Biochemist: The target is a CopG family ribbon-helix-helix protein from Chloroflexota: MKTTTITKSIRLSPDESQELARLSEHHAQSESALMKKWIQDGIRKEKLELALQAYQQRKVDLRTGAIMAGVSFNQFIQEVEAHNIVILDDQGFLERLAMLADAFQNERLRAAVQKMMAAEQSA

The starting binder is a nanobody: QVQLVETGGGSVQAGDSLTLSCAASERTDSFLLIGWYRQVPGKEREPVAALITFLDSLNYADSVEGRFTISRDNAKNTMYLRMSSLKPEDTAVYYCAADRGTSRSKEIDYWGQGTQVTVSS

Predicted starting complex, target first:
Amino acid sequence: MKTTTITKSIRLSPDESQELARLSEHHAQSESALMKKWIQDGIRKEKLELALQAYQQRKVDLRTGAIMAGVSFNQFIQEVEAHNIVILDDQGFLERLAMLADAFQNERLRAAVQKMMAAEQSA
Amino acid sequence: QVQLVETGGGSVQAGDSLTLSCAASERTDSFLLIGWYRQVPGKEREPVAALITFLDSLNYADSVEGRFTISRDNAKNTMYLRMSSLKPEDTAVYYCAADRGTSRSKEIDYWGQGTQVTVSS
Repeated sequence: MKTTTITKSIRLSPDESQELARLSEHHAQSESALMKKWIQDGIRKEKLELALQAYQQRKVDLRTGAIMAGVSFNQFIQEVEAHNIVILDDQGFLERLAMLADAFQNERLRAAVQKMMAAEQSA
Repeated sequence: QVQLVETGGGSVQAGDSLTLSCAASERTDSFLLIGWYRQVPGKEREPVAALITFLDSLNYADSVEGRFTISRDNAKNTMYLRMSSLKPEDTAVYYCAADRGTSRSKEIDYWGQGTQVTVSS
């Protein structure tokens, strides 16, 4: 089995070290196992927050957001809904925008809608 | 279910101004599109003005460009159509519309019941 790991070293304050020891005993887990879990949890949380923010700002679609968050497509949808972020139905809503662009003869809006449709297909 | 209620319609003379209001039962900052449509008896409902909120895209029909202004006040959950320099051909039933982007339909998500605007010579 080929396993690649990298050791990282950090300095803890006396207070931080004391809390780690207390929580290690509380959870019945080694200090290193607990720290690794917290690092993994922190990374997962940060990736989700960045992905949700990017989706809310309409910088990425749902598929790209799920990749950024490191979760499944369905899990990402659940998180978006749990954070009260509106989900774009790329087929229905984008088609309605395209119809409006035609009705108003607005070429700038048409170009923006076409760009959004292309971005969803390429992800 | 979003409910939209138009107010502010009425009878005015050509050249007058009138502001229509559309109160929403839900937060208007959740709408990706807000719009105003109008319908003359015997004709199809036509778009008058629309705001695509996340693009800041303002759109007006050629016939109302420069005379009408669409806006919203999210604190009051209300959308507006300010109509100035009104003409007899602006006489119609005006409908507000809103879309949250959650339906697969080709139809706008929500419509009001309409308010009559009548412009006399």

Where do they meet?

Structural biologist: On a largely helical surface, where the target's greasy Phe93, Leu97, Leu100 and Phe104 lie near its charged Arg96. Numbering is sequential along each chain. All structures and binding effects here are computed, not measured.

Biochemist: In the first trial, would phenylalanine in place of the binder's Ile52 and proline in place of Asp99 strengthen its grip?

Structural biologist: No, the predicted grip weakens. Ile52 in CDR2 rests against the target's Leu97 and Leu109, while Asp99 in CDR3 pairs with its Arg96. The variant has no reliable pose, but proline cannot keep that salt bridge. We keep the starting design.

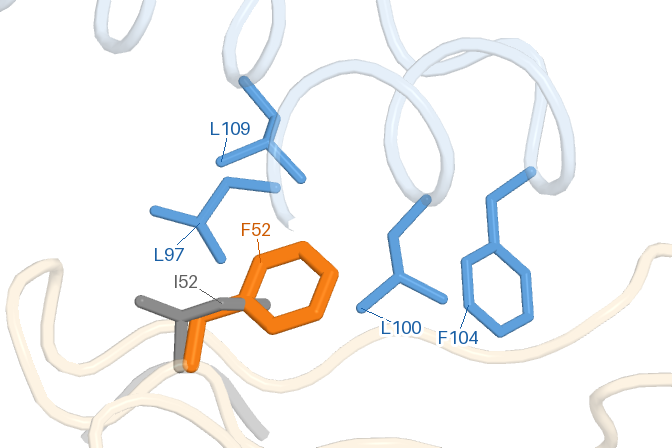
Phenylalanine (orange) in place of Ile52 (gray), overlaid on the earlier pose near the target's Leu97 and Leu109 (blue). Each close-up shows one of several predicted models, with close polar atoms joined by dashes; the description keeps to bonds found in a majority of the models.

Biochemist: Is it true that tyrosine in place of Ser105 and arginine in place of Lys106 would leave binding unaffected?

Structural biologist: Yes, essentially, as modelled. Tyr105 retains serine's backbone hydrogen bond to the target's Arg96, while Arg106 trades contact with its Glu95 for a brush with Arg96 and Met99. Neither is kept.

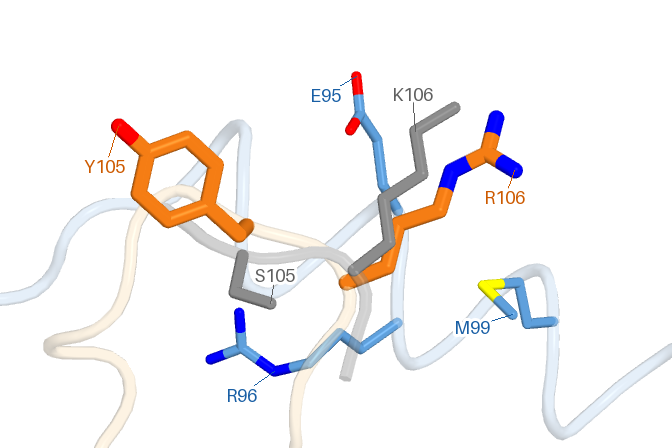
Tyrosine in place of Ser105 and arginine in place of Lys106, beside the target's Glu95, Arg96 and Met99.

Biochemist: What is the net effect of tryptophan in place of Leu32 and lysine in place of Arg104?

Structural biologist: A predicted gain, and both stay. The binder repositions. In CDR1, Leu32 touches the target's Val86, Leu88 and Phe93, whereas Trp32 spans Phe73, Asn74, Phe93, Arg96, Leu97 and Leu100. The binder's residue 104 switches salt bridges from the target's Asp89 to Asp61. The broad ring plausibly suits this greasy patch, though the substitutions arrive together.

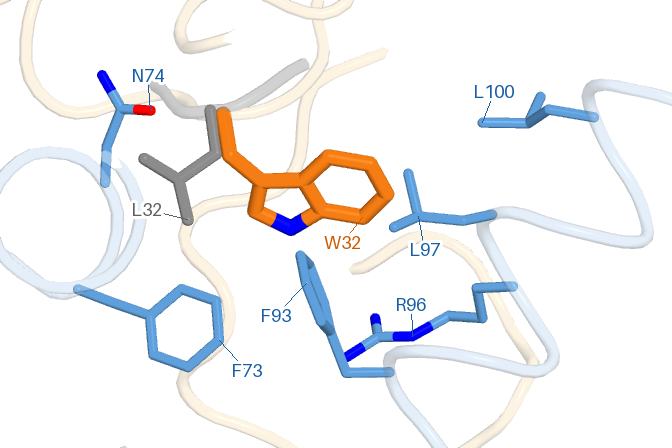
Tryptophan in place of Leu32 among the target's Phe73, Phe93 and Leu97, with the old binder overlaid on the new pose.

Biochemist: Against this best design so far, does proline in place of Phe31, with tyrosine in place of Phe54, help or hurt?

Structural biologist: It hurts badly in the prediction, leaving no dependable pose. Phe31 only grazes the target's Asn74, but Phe54 lies against its Ile77, Phe93, Leu97 and Met116. A hydroxyl may be unwelcome there, or proline may distort CDR1. Both are dropped.

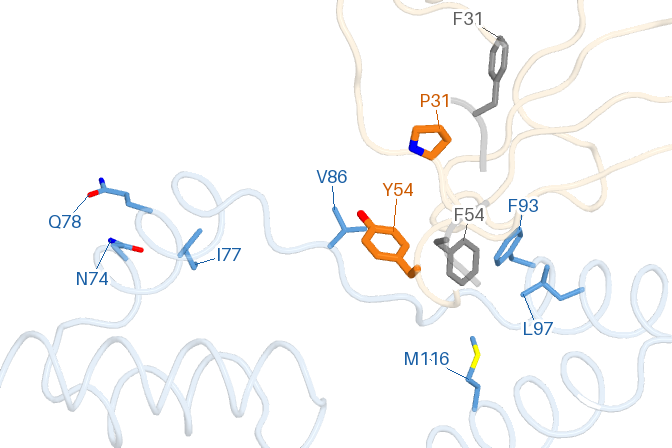
Proline in place of Phe31 and tyrosine in place of Phe54, near the target's Asn74, Ile77 and Phe93.

Biochemist: Would glutamate in place of Ser57 and proline in place of Arg100 tighten the hold?

Structural biologist: No, predicted binding stays roughly level, so neither is adopted. Ser57 makes little contact, while Glu57 hydrogen bonds to the target's Asn106 and pairs with its Arg108, perhaps gaining little over bonding to water. The binder's residue 100 just skims the target's Phe73 either way.

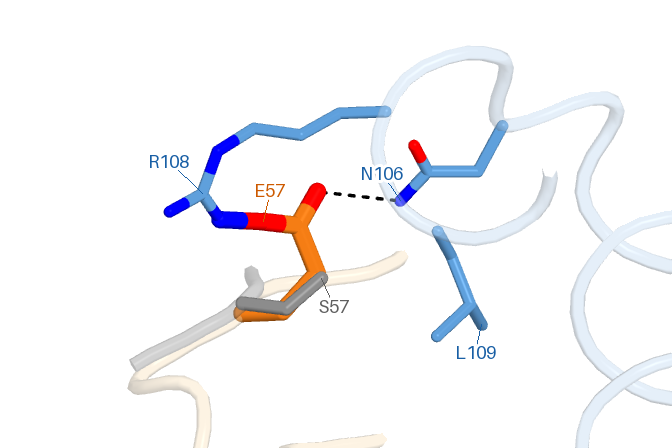
Glutamate in place of Ser57, beside the target's Asn106 and Arg108.

Biochemist: Would binding be unchanged by phenylalanine in place of Ile52 and arginine in place of Glu107?

Structural biologist: No, it is expected to drop sharply, and both are discarded. No convincing pose emerges. Ile52 nestles among the target's Leu97, Leu100 and Leu109, and Glu107 sits lightly by its Arg96, which might repel arginine. Both Phe52 variants suffer, suggesting crowding, though neither isolates it.

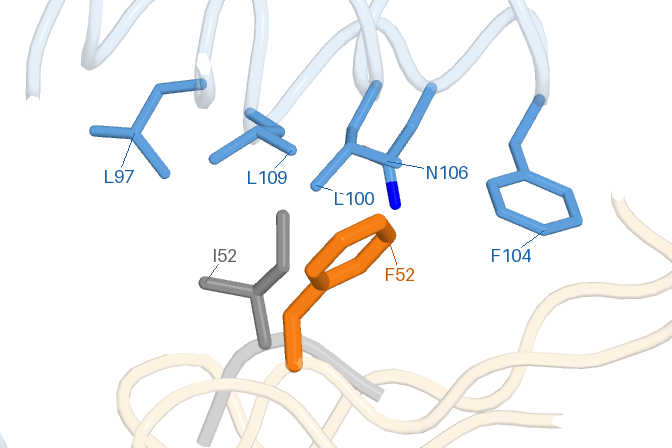
Phenylalanine in place of Ile52, among the target's Leu97, Leu100 and Leu109.

Biochemist: What comes of tyrosine in place of Asp29 and lysine in place of Leu33?

Structural biologist: A large predicted loss, with no trustworthy pose, so neither stays. Asp29 makes a backbone hydrogen bond with the target's Asn74, and Leu33 covers its Leu100. Lysine there could bury an unpaired charge.

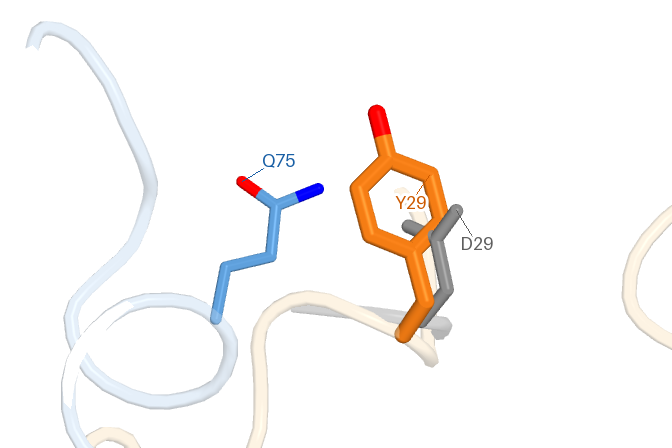
Tyrosine in place of Asp29, overlaid on the earlier pose near the target's Gln75.

Biochemist: Does valine in place of Gly101, with tyrosine in place of Thr102, help or hurt?

Structural biologist: It hurts greatly as computed, and we discard both. Gly101 forms a backbone hydrogen bond with the target's Arg63, which Thr102 brushes. The variant's pose is uncertain, but this stretch of CDR3 may lack room for bulk.

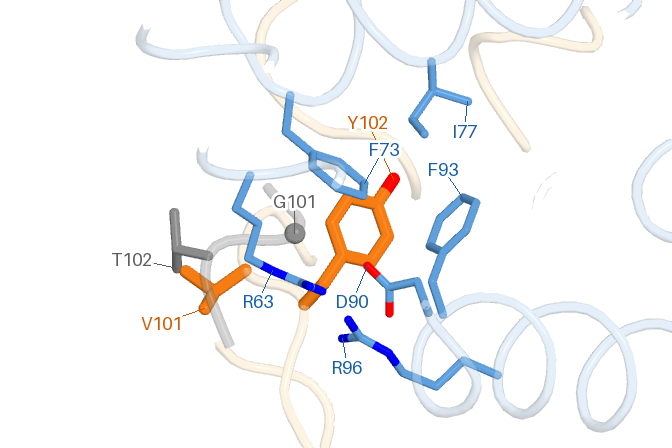
Valine in place of Gly101 and tyrosine in place of Thr102, overlaid on the earlier pose near the target's Arg63 and Phe73.

Biochemist: Would asparagine in place of Ser30 and tyrosine in place of Lys106 strengthen the grip?

Structural biologist: Yes, predicted binding strengthens, and both carry forward. Asn30 settles against the target's Ser72, which serine hardly reaches. Tyr106 exchanges lysine's salt bridge with the target's Glu95 for a hydrogen bond, and lies along Gly92, Glu95 and Arg96. Its flat ring probably covers that surface better, though Asn30 may contribute.

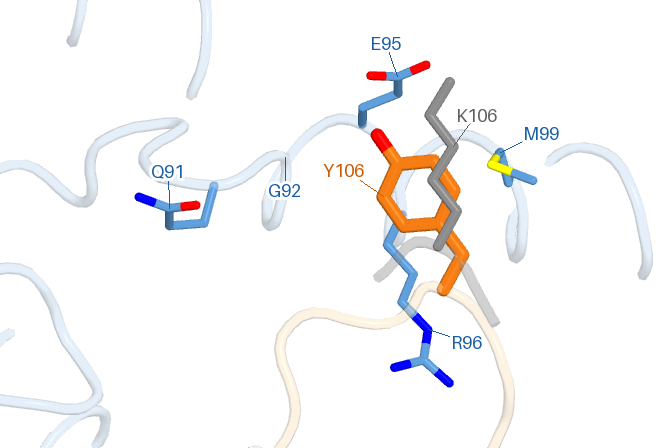
Tyrosine in place of Lys106, alongside the target's Gly92, Glu95 and Arg96.

Biochemist: Would isoleucine in place of Thr102 and arginine in place of Ile108 leave binding as it is?

Structural biologist: No, modelled binding falls steeply, and neither is kept. Ile102 reaches the target's Phe93 but loses threonine's backbone hydrogen bond to Arg63. Ile108 grazes the target's Arg96, while the new arginine finds no stable partner. A disturbed CDR3 may outweigh the added greasy contact.

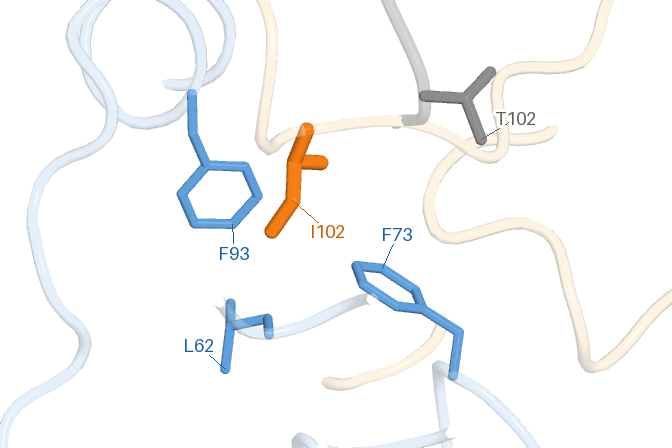
Isoleucine in place of Thr102 near the target's Phe73 and Phe93, with the old binder overlaid on the new pose.

Biochemist: What is the net effect of isoleucine in place of Thr53 and asparagine in place of Ser105?

Structural biologist: A predicted gain, giving a new best design so far. Ile53 leans on the target's Asn74 instead of hydrogen bonding to it, and Asn105 loses serine's backbone bond to Arg96. Meanwhile the binder's Tyr106 gains the target's Arg63, Phe73 and Gln91, so the benefit may be indirect.

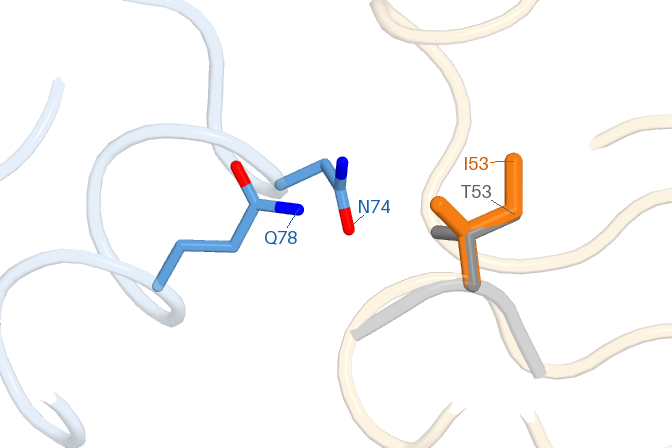
Isoleucine in place of Thr53, beside the target's Asn74 and Gln78.

Biochemist: Does serine in place of both Asn59 and Asn105 help or hurt?

Structural biologist: It is predicted to hurt severely, so both asparagines stay. Ser59 still touches the target's Phe104 and hydrogen bonds to its Asn106, and Ser105 regains the bond to Arg96. A few contacts shift elsewhere, but they don't readily explain such a drop.

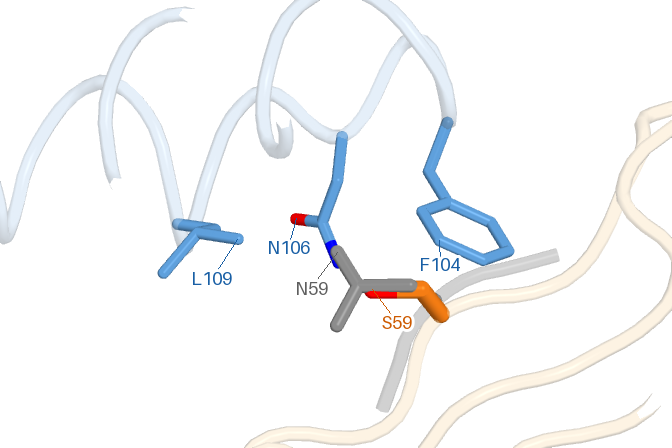
Serine in place of Asn59, near the target's Phe104 and Asn106.

Biochemist: Would serine in place of Asn30 and leucine in place of Trp32 improve the hold?

Structural biologist: No, the modelled hold weakens greatly, and both are rejected. Ser30 leaves the target's Ser72. Leu32 reaches its Phe73, Ile77 and Phe93 but misses Arg96, Leu97 and Leu100, and the binder shifts. Leucine seems too small for this patch.

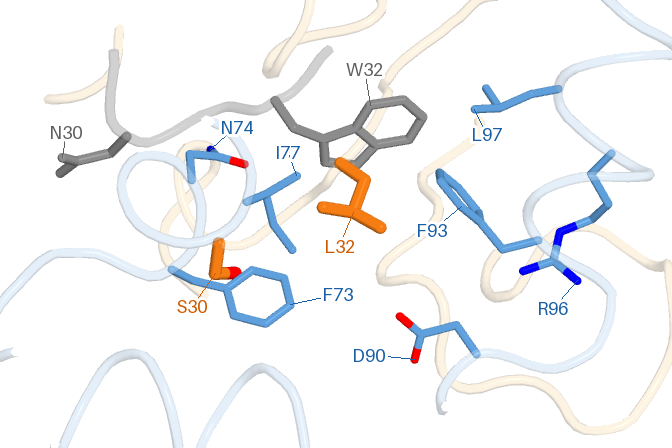
Serine in place of Asn30 and leucine in place of Trp32, near the target's Phe73, Ile77 and Phe93.

Biochemist: Is binding indifferent to alanine in place of Leu33 and methionine in place of Ser57?

Structural biologist: No, predicted binding drops, so neither stays. Met57 adds contact with the target's Arg108 and Leu109, but Ala33 scarcely reaches the Leu100 that leucine covers. Together with the lysine variant, this suggests position 33 needs a sizeable nonpolar side chain.

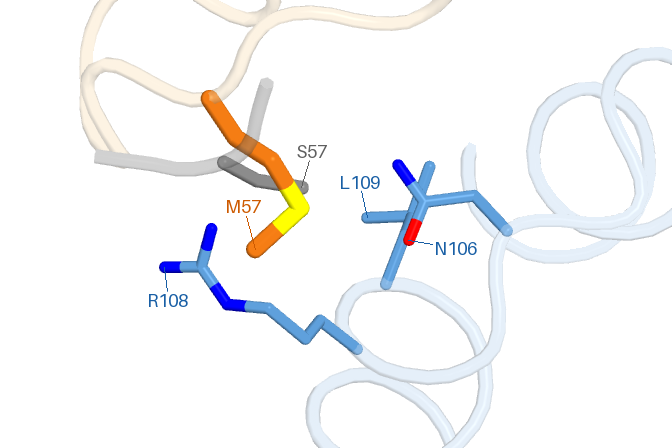
Methionine in place of Ser57, beside the target's Arg108 and Leu109.

Biochemist: What results from leucine in place of Trp32 and serine in place of Asn105?

Structural biologist: A large predicted loss, and both are dropped. Ser105 recovers its backbone bond to the target's Arg96, but the binder moves, and Leu32 keeps only Phe93 of tryptophan's partners. That again points to the ring, although Ser105 also features in another steep decline.

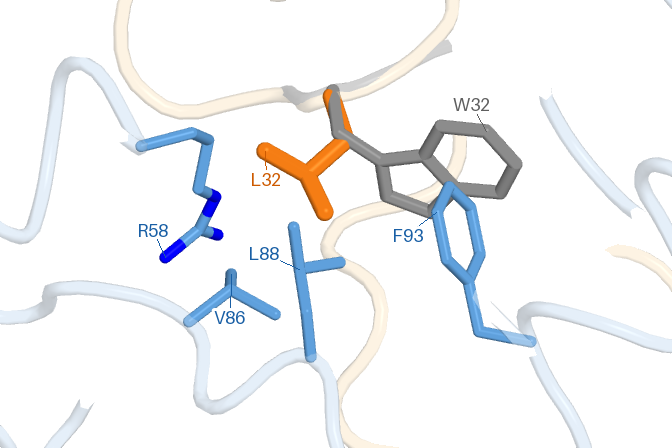
Leucine in place of Trp32 near the target's Val86, Leu88 and Phe93, with the old binder overlaid on the new pose.

Biochemist: Which design is best overall?

Structural biologist: The one carrying Asn30, Trp32, Ile53, Lys104, Asn105 and Tyr106. It has a confidently modelled interface and is predicted to bind far better than the start: QVQLVETGGGSVQAGDSLTLSCAASERTDNFWLIGWYRQVPGKEREPVAALIIFLDSLNYADSVEGRFTISRDNAKNTMYLRMSSLKPEDTAVYYCAADRGTSKNYEIDYWGQGTQVTVSS

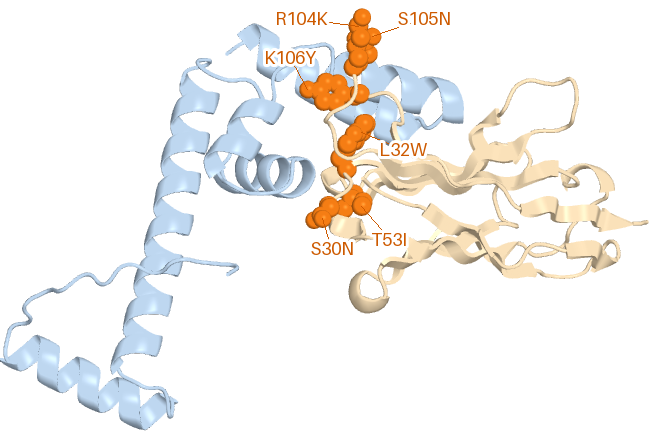
The final complex, with the target pale blue, the binder pale orange and the changed side chains as orange spheres.

Biochemist: So what does this target want from a binder?

Structural biologist: The predictions favor broad nonpolar coverage. The binder's Trp32 spans the target's Phe73, Phe93, Leu97 and Leu100, supported by aliphatic side chains at 33 and 52 and phenylalanine at 54. Its Tyr106 lies across the target's Arg63, Phe93 and Arg96. At the edges, the binder's Asn59 hydrogen bonds to the target's Asn106, and its Gly101 and Ser103 make backbone bonds with Arg63.

With the caution that substitutions come in pairs, the predictions argue against shrinking binder positions 32 or 33, charging 33, enlarging 52, 101 or 102, or returning 105 to serine. Extra contacts at 57 bring no evident reward.